The target is a KaiB domain protein from Desulfobacterales, and the sequence shown may be a single domain of it. The site combines a helix face, a neighbouring strand and the loops around them. The binder is a 125-residue nanobody.

Target sequence: MERYIFNLFIAGQDKVNKIAIKSLTSICEKYLKNNYELNIIDIEEHPEIADKKKIIAIPTLIKELPDPVQKIIGDLSDIKNLEIELGLENL

Starting nanobody: QVQLQESGGGLVQPGGSLRLSCAASGFSSRFIVMGWFRQAPGKEREFVAASILVIGRTNYADSVKGRFTISTDNAKNTVYLQMNSLNSGDTAVYYCAAPVNVGSRRFYPSGYDYWGQGTQVTVSS

Modelled complex:
């Protein structure tokens, strides 16, 4: 199984951040088990990273690995849509 | 500003129990994973247990399964390690730790950025 690396960009809204983190963590544990890393980046704490990565909306999910790189912006609470967009149903 | 503080260590007889606490402060919205590690004299720091707090997933080292239990008090940002049926092999300094990330590195010390100072647990022979 290929190793997955995700960067999740959030900002200091606790409820929205919690929903996104919970949804993505649940998907990763369900399909990827020990083959993932999820980096959670708060752009209020790291504004320089948001500028470099051109993050213009939150939440934003970037799958860096495996190739190809994917960027998903907006509603990360729809678990079924996330599974489909990330191709995890086929694992 | 991120701070972790362990408490609850001490001297206990074989077969006894202890409850460790780890209080966390200085986290914004990312109090997501907590790990427990231990280090016996002359040994490397080793994994004991972890909790993915946001989804309630727990993991335990094989050597402590069935004897140790993680629990949490989210209102206080505190994680507990209930240790039962202690034996001499459990003697160590116990550390709580927190990463900035979620993932498979929670089983290794290198996956954690913030550490407490440790609390000594001694199981007398």
């Amino acid at each position: 199984m290929e190793r997955y690396i995700f960067n999740l960009f959030i900002a200091g809204q606790d409820k929205v951040n919690k929903i996104a983190i919970k949804s993505l963590t649940s998907i990763c544990e369900k399909y990827l088990k020990n083959n993932y890393e999820l980096n959670i980046i708060d752009i209020e704490e790291h504004p320089e990273i948001a500028d470099k990565k051109k993050i213009i909306a939150i939440p934003t999910l970037i799958k860096e690995l495996p190739d190809p790189v994917q960027k998903i912006i907006g509603d990360l609470s729809d678990i079924k849509n996330l599974e489909i967009e990330l191709g995890l149903e086929n694992l | 500003q991120v701070q972790l503080q362990e408490s609850g260590g001490g001297l206990v007889q074989p077969g006894g129990s202890l409850r460790l606490s780890c209080a966390a402060s200085g986290f914004s919205s990312r109090f997501i994973v907590m790990g427990w590690f231990r280090q016996a004299p002359g040994k490397e720091r080793e994994f004991v247990a972890a909790s993915i707090l946001v989804i309630g997933r727990t993991n335990y080292a094989d050597s402590v399964k069935g004897r140790f239990t993680i629990s949490t008090d989210n209102a206080k940002n505190t994680v507990y390690l209930q240790m039962n049926s202690l034996n001499s092999g459990d003697t160590a300094v116990y550390y709580c730790a927190a990463p900035v990330n979620v993932g498979s590195r929670r089983f290794y010390p290198s996956g954690y950025d913030y550490w407490g100072q440790g609390t000594q647990v001694t199981v007398s022979s």

Nothing here comes from measurement; structures and outcomes are all computed. Numbering is sequential along each chain and follows no antibody scheme. All substitutions are in the binder. Each variant is built on the baseline, the best design so far, and its substitutions are dropped unless it becomes the new baseline.

## Variant 1: S28N, N101Y

In CDR1, Ser28 hydrogen-bonds to target Glu45, and in CDR3, Asn101 hydrogen-bonds to target Asn39. The predicted effect of S28N and N101Y on binding is strongly detrimental. No reliable complex emerges, so the cause cannot be traced, though a bulky tyrosine may fit poorly against the strand.

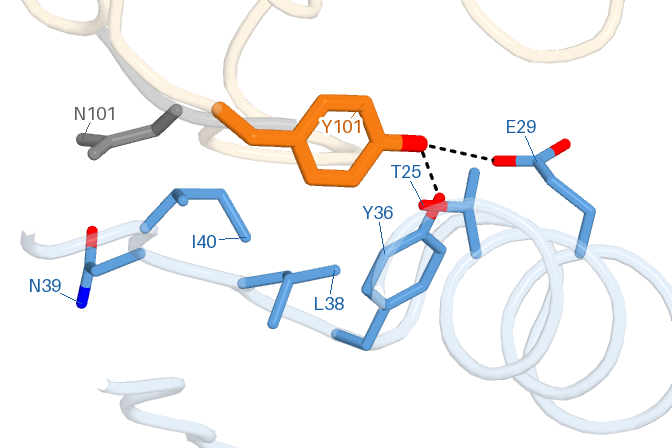
N101Y near target Leu38, Asn39 and Ile40, with the old side chain gray, the new one orange and target residues blue. Dashes in these pictures mark polar contacts in a single prediction; only those that persist from model to model count as bonds in the text.

## Variant 2: I32R, G103W

Ile32 in CDR1 rests on target Ile21 and Ile40, while Gly103 in CDR3 grazes target Tyr36 and Glu37. The I32R/G103W mutant should bind less avidly than the baseline. Its placement is uncertain. Either a charge on a hydrophobic patch or a large ring in place of glycine could be responsible.

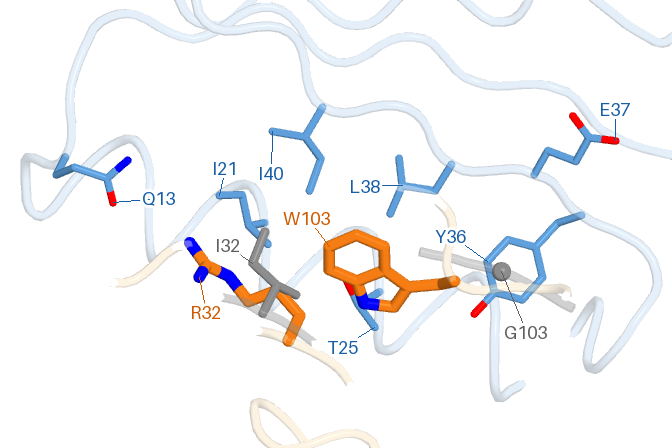
G103W and I32R with target Ile21, Tyr36, Glu37 and Ile40.

## Variant 3: V54A, N101M

Val54 in CDR2 lies against Ile21 and Lys22 of the target helix, and Asn101 bonds to target Asn39. Together, V54A and N101M keep predicted affinity near baseline. Ala54 hardly reaches the helix, and Met101 retains the contact without the hydrogen bond. Neither Val54's bulk nor that bond appears essential.

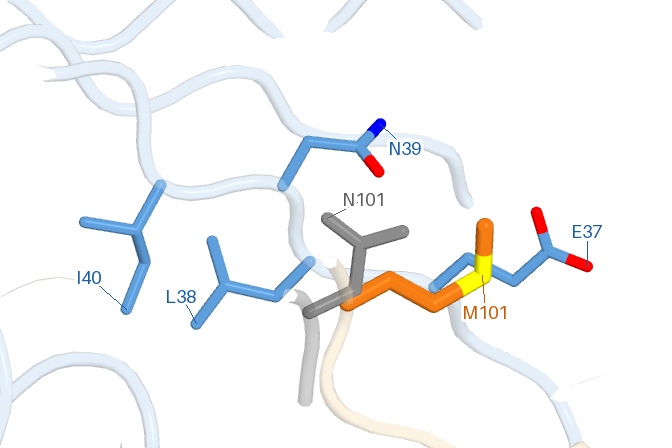
N101M beside target residues Glu37 to Ile40.

## Variant 4: S28R, I55S, S104T

Ser28 bonds to target Glu45, and Ile55 in CDR2 covers target Thr25 and Glu29. Ser104 in CDR3 hydrogen-bonds to target Asn34, Tyr36 and Glu37. It would seem that S28R, I55S and S104T leave predicted affinity much lower. There is no dependable pose to inspect. Lost hydrophobic cover at 55 and branching at 104 are both plausible causes.

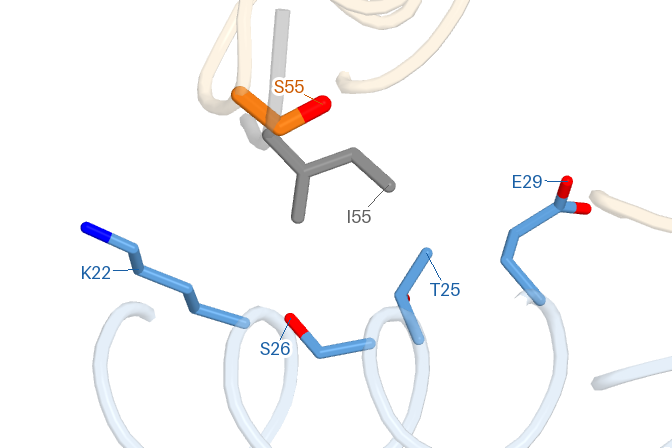
I55S near target Thr25 and Glu29, with the variant superposed on the earlier design's pose.

## Variant 5: S29D, I32Q

Ser29 in CDR1 brushes target Ile10, Ile21 and Asp42, and Ile32 sits on target Ile21 and Ile40. The computed effect of S29D and I32Q is favorable, and this becomes the baseline.

Asp29 just reaches target Gln13, and Gln32 keeps only the Ile40 contact. Binder Arg30 now meets target Gln13, and Asn101 gains a hydrogen bond to the backbone of target Ile40. The gain may come from the binder settling differently, and cannot be assigned to either substitution.

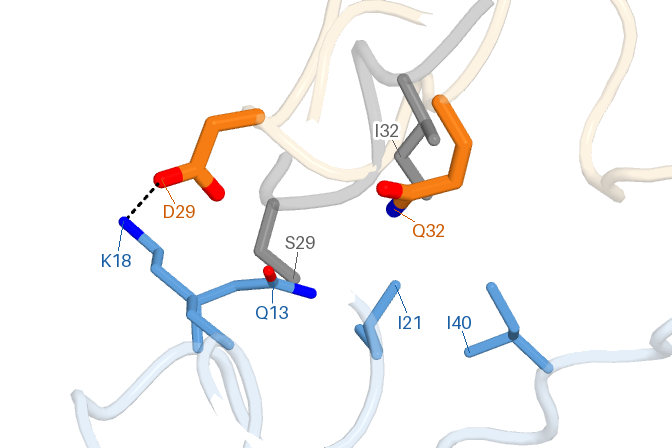
S29D and I32Q with target Gln13, Lys18, Ile21 and Ile40, the old binder superposed on the new pose.

## Variant 6: D29F, G103K, R106F

Asp29 lightly contacts target Gln13, Gly103 skims target Tyr36 and Glu37, and Arg106 in CDR3 forms a salt bridge with target Glu29. The D29F/G103K/R106F mutant should bind far less avidly than the baseline. No trustworthy pose is found. Phenylalanine cannot supply the salt bridge, and lysine may crowd the strand.

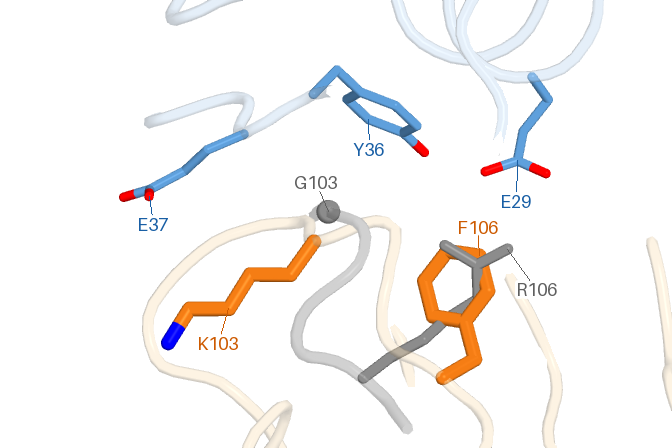
R106F and G103K with target Glu29, Tyr36 and Glu37.

## Variant 7: F31I, P99A, V100L

Phe31 in CDR1 and Pro99 and Val100 in CDR3 make no consistent contact with the target. F31I, P99A and V100L raise predicted affinity greatly, and all are carried into the new baseline.

Of these, only Leu100 reaches the target, grazing Ile40, so their contacts do not explain the gain. They may help the loops adopt a suitable shape. In this baseline, binder Asp29 forms a salt bridge with target Lys18.

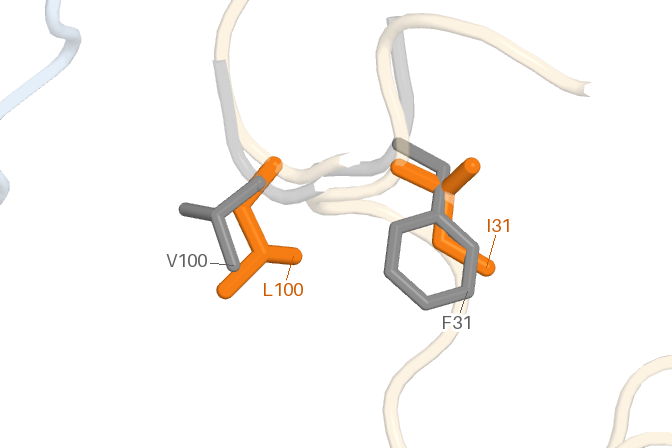
V100L and F31I, with no target residue close enough to be drawn.

## Variant 8: R30V, R105G, R106S

Arg30 pairs with target Glu45 and Arg106 with target Glu29. Arg105 in CDR3 lies on target Glu37, close to the like charge of target Arg3. It would seem that R30V, R105G and R106S leave predicted affinity lower.

Val30 contacts target Gln13, Gly105 keeps its backbone bond to target Glu37, and Ser106 loses touch. Ser104 also loses its bond to the target Asn34 backbone. Stripping positive charge from an interface with several glutamates is a likely cost.

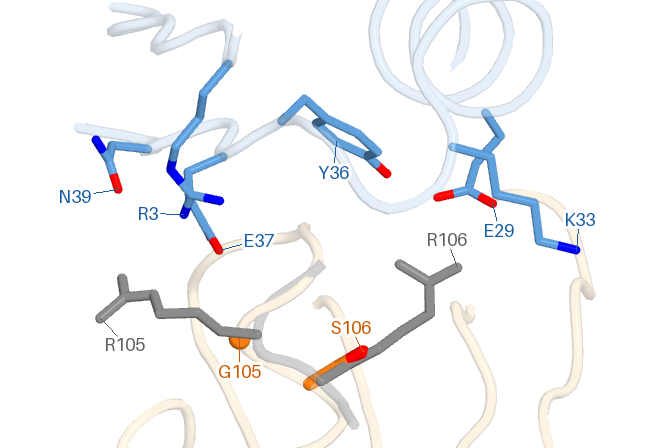
R105G and R106S with target Arg3, Glu29 and Glu37.

## Variant 9: Q32L, V102L, R106L

Gln32 contacts target Ile40, and Arg106 pairs with target Glu29. Val102 in CDR3 leans on target Tyr36 and shares a backbone hydrogen bond with target Leu38. The modelled effect of Q32L, V102L and R106L is strongly detrimental.

Leu32 adds contact with target Ile21, and Leu102 with target Thr25 and Leu38, but Leu106 disengages. Binder Arg57 in CDR2 ends up near the like charge of target Lys33. Extra hydrophobic contact apparently cannot offset the poorer electrostatics.

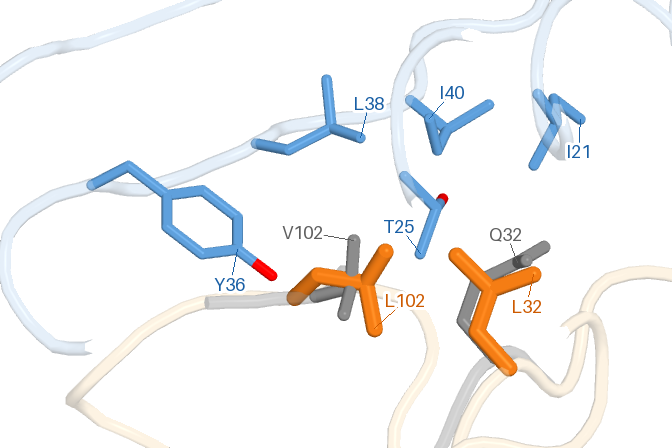
V102L and Q32L with target Ile21, Thr25, Tyr36, Leu38 and Ile40.

## Variant 10: Q32V, I55Y, G103M

Gln32 meets target Ile40, Ile55 covers target Thr25 and Glu29, and Gly103 runs alongside the strand. The Q32V/I55Y/G103M mutant should bind much less avidly than the baseline. The complex cannot be placed reliably. Added bulk at 55 or 103 may obstruct the approach.

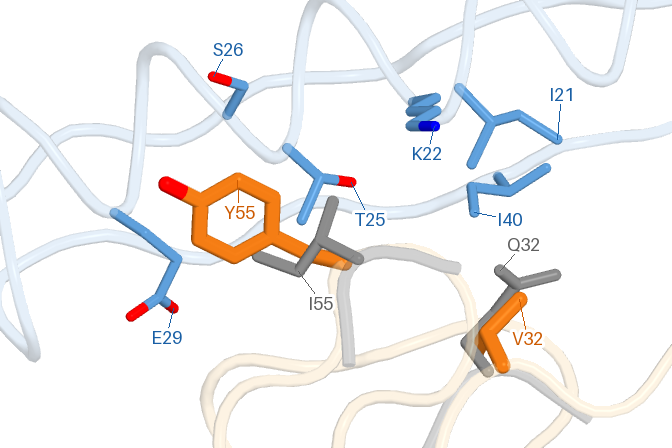
I55Y and Q32V with target Ile21, Thr25, Glu29 and Ile40.

## Variant 11: R57Y, R105E, R106K

Arg57 and Arg106 both form salt bridges with target Glu29, while Arg105 contacts target Glu37 near target Arg3. Relative to the baseline, R57Y, R105E and R106K lower predicted affinity.

Lys106 preserves its salt bridge, whereas Tyr57 touches Glu29 without one. Glu105 pairs with Arg3 but sits beside Glu37, exchanging one repulsion for another. Weaker charge matching with the target's glutamates probably contributes.

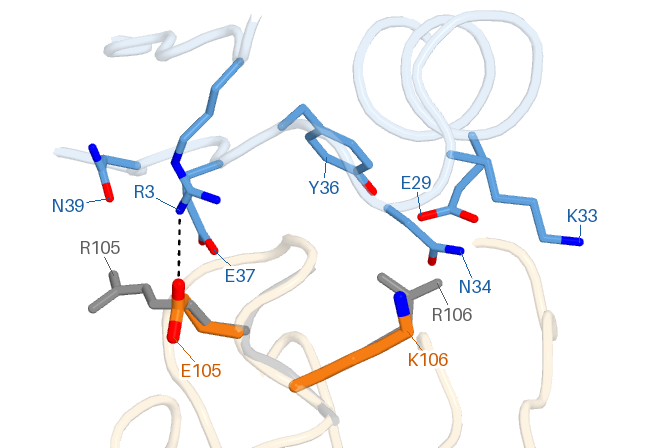
R105E and R106K with target Arg3, Glu29 and Glu37.

## Variant 12: R30K, V102Y

Arg30 pairs with target Glu45, and Val102 contacts target Tyr36 and the Leu38 backbone. It would seem that R30K and V102Y leave modelled affinity lower.

Lys30 bridges to target Asp42 and Glu45. Tyr102 keeps the backbone bond and adds a hydrogen bond to target Thr25, but leaves Tyr36. As in the V102L variant, Ser104 loses its bond to the target Asn34 backbone, so a larger residue at 102 may displace the loop.

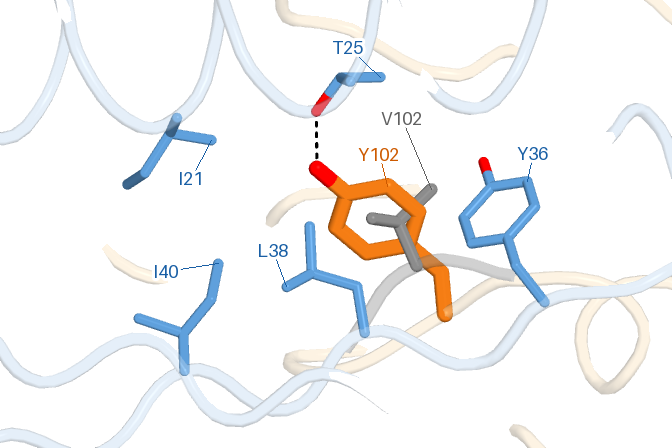
V102Y with target Thr25, Tyr36 and Leu38.

## Variant 13: I55F, F107L

Ile55 rests on target Thr25 and Glu29, and Phe107 in CDR3 on target Asn34. The predicted effect of I55F and F107L is detrimental.

Phe55 extends to target Ser26, while Leu107 scarcely reaches Asn34. Binder Ile52 gains contact with target Thr25 as Val54 loses it. The ring may shift CDR2 along the helix, or the lost cover on Asn34 may matter more.

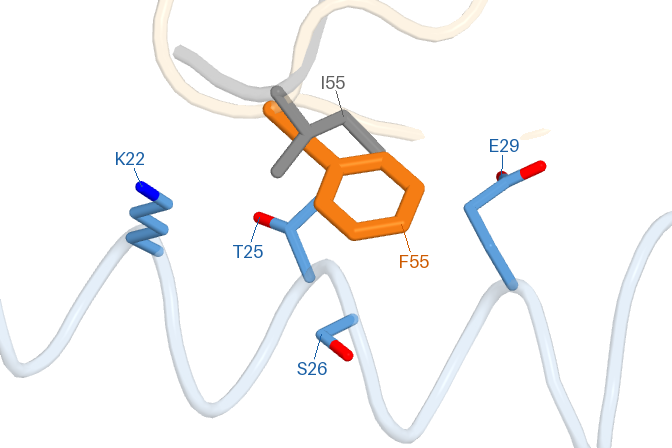
I55F with target Lys22, Thr25, Ser26 and Glu29.

## Variant 14: R30S, D113G

Arg30 forms a salt bridge with target Glu45, and Asp113 in CDR3 has no lasting target contact. The R30S/D113G mutant should bind about as well as the baseline.

Ser30 only brushes target Gln13, Gly113 stays clear, and Arg57 lies less closely against target Glu29. The Glu45 bridge looks dispensable, unless removing the binder's aspartate compensates for it.

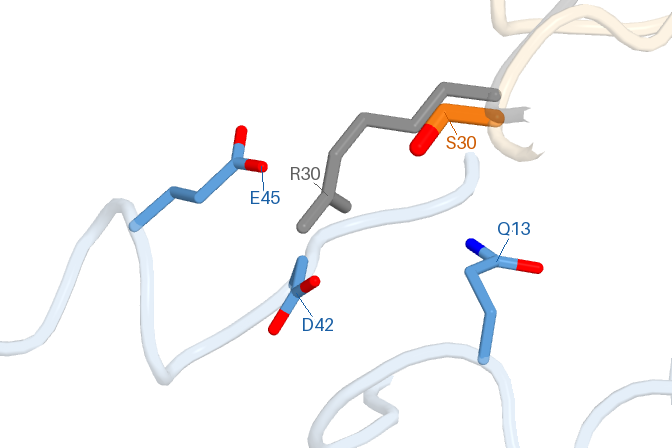
R30S with target Gln13, Asp42 and Glu45.

## Variant 15: L100F, S104N

Leu100 grazes target Ile40. Ser104 bonds to target Asn34, Tyr36 and Glu37, using both its hydroxyl and its backbone. L100F and S104N keep predicted affinity roughly at baseline.

Phe100 remains peripheral. Asn104 loses the hydroxyl's bonds but retains the backbone bonds to Tyr36 and Glu37, which suggests that these matter more.

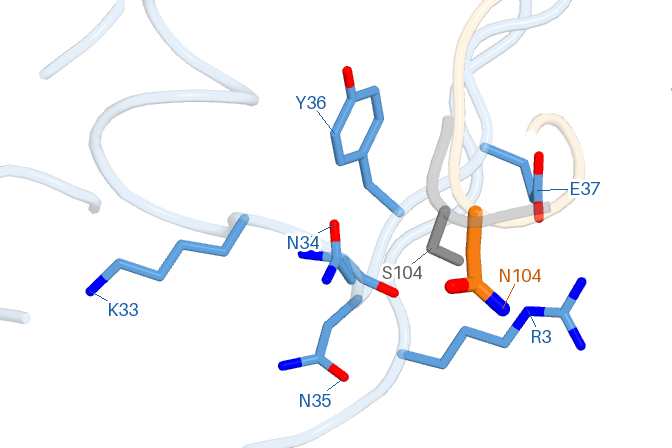
S104N with target Asn34, Tyr36 and Glu37.

## Variant 16: D29E, G103S, S104I

Asp29 pairs with target Lys18, Gly103 skims the strand, and Ser104 bonds along it. It would seem that D29E, G103S and S104I leave predicted affinity far lower.

Glu29 of the binder loses the salt bridge despite keeping the charge. Ser103 presses on target Glu37, Ile104 retains only contact with target Asn34, and Arg105 comes away from Glu37. Disrupted backbone pairing is a likely cause, with the lost bridge possibly adding to it.

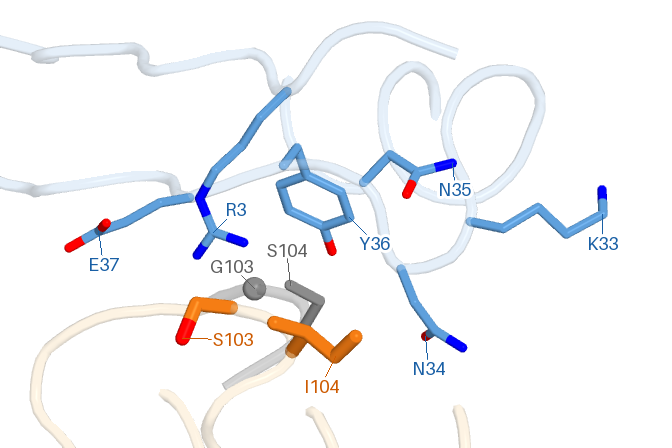
S104I and G103S with target Asn34, Tyr36 and Glu37.

## Variant 17: D29F, R30S, S104P

Asp29 and Arg30 pair with target Lys18 and Glu45 respectively, and Ser104 bonds to the strand. The computed effect of D29F, R30S and S104P is strongly detrimental.

Phe29 lies on target Gln13 and Lys18, and Ser30 hardly engages. Pro104 touches target Asn34 but makes no hydrogen bonds, and Arg105 loses its backbone bond to target Glu37. R30S was tolerated earlier, so suspicion falls on the lost Lys18 bridge and on proline, which has no backbone NH to donate.

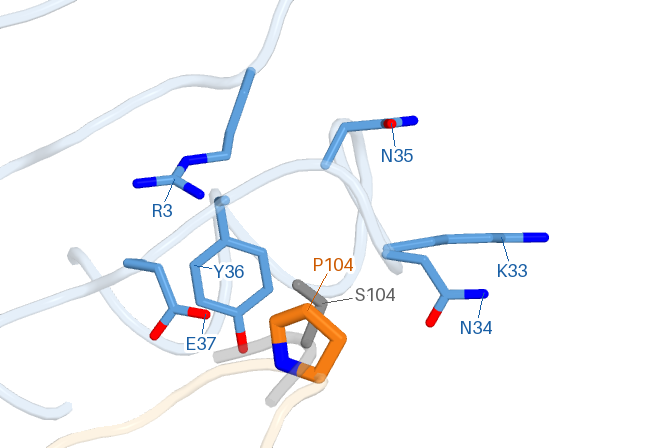
S104P with target Asn34, Tyr36 and Glu37.

## Variant 18: G103S, R106Q

Gly103 lightly contacts target Tyr36 and Glu37, and Arg106 pairs with target Glu29. The G103S/R106Q mutant should bind less avidly than the baseline.

Neutral Gln106 only skirts Glu29 and Tyr36. Ser103 presses on Glu37, and both Ser104 and Arg105 lose their hydrogen bonds to it. Even a small side chain at 103 may disturb the pairing, although the missing salt bridge could also account for the result.

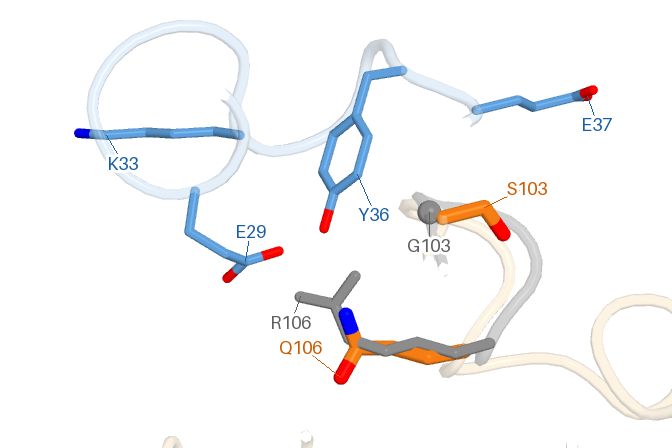
R106Q and G103S with target Glu29, Tyr36 and Glu37.

## Variant 19: D29F, Q32L, S104P

Asp29 pairs with target Lys18, Gln32 contacts target Ile40, and Ser104 bonds to the strand. Against the baseline, D29F, Q32L and S104P lower predicted affinity sharply.

Phe29 spreads over the target from Ile10 to Ile21, and Leu32 stays on Ile40. Pro104 loses the strand bonds, while Asn101 and Arg105 lose their bonds to target Ile40 and Glu37. Broad aromatic contact does not appear to replace these polar interactions.

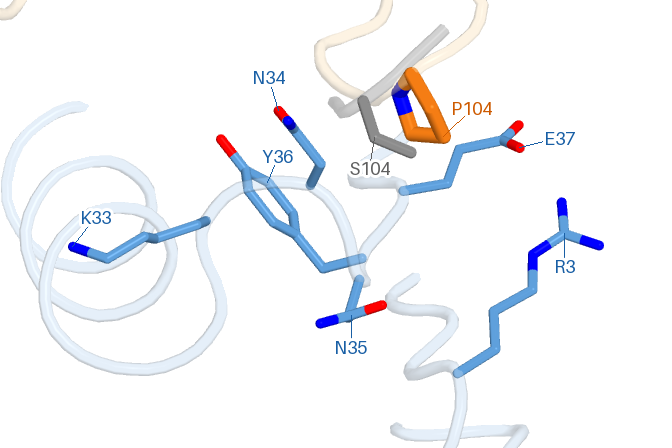
S104P beside target residues Lys33 to Glu37, with Arg3 nearby.

## What the predictions favor

The best design overall is variant 7, which carries S29D, F31I, I32Q, P99A and V100L and is predicted to bind far better than the starting nanobody, with a confidently modelled interface.

Final sequence: QVQLQESGGGLVQPGGSLRLSCAASGFSDRIQVMGWFRQAPGKEREFVAASILVIGRTNYADSVKGRFTISTDNAKNTVYLQMNSLNSGDTAVYYCAAALNVGSRRFYPSGYDYWGQGTQVTVSS

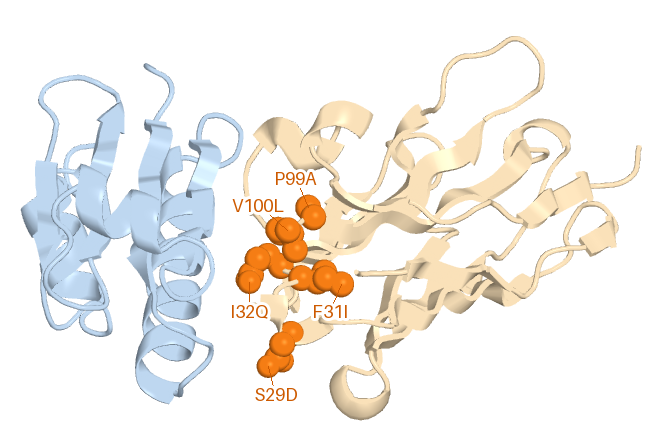
The final complex, with the target pale blue, the binder pale orange and side chains that differ from the start as orange spheres.

Because substitutions were made in groups, preferences at single positions are inferences. The predictions most clearly favor CDR3 backbone pairing with the target strand from Tyr36 to Leu38. That suggests a compact valine at binder position 102, glycine at 103, and a small polar residue, serine or asparagine, at 104. Binder Asn101 and Phe107 flank this stretch, on target Asn39 and Asn34, and Arg105 lies on target Glu37.

On the helix, the predictions favor positive charge from binder positions 57 and 106 toward target Glu29, and isoleucine at 55 over target Thr25. In CDR1, they favor aspartate at 29 facing target Lys18 and glutamine at 32 on target Ile40. Binder positions 30 and 54 seem more forgiving. Positions 31, 99 and 100 deserve attention, since together they gave the largest predicted gain with almost no direct contact.

The changes to avoid are side chains at 103, proline or branched residues at 104, larger residues at 55 or 102, and loss of the charge at 106. Added hydrophobic contact at the expense of backbone hydrogen bonds or the Glu29 salt bridges repeatedly accompanies weaker predicted binding.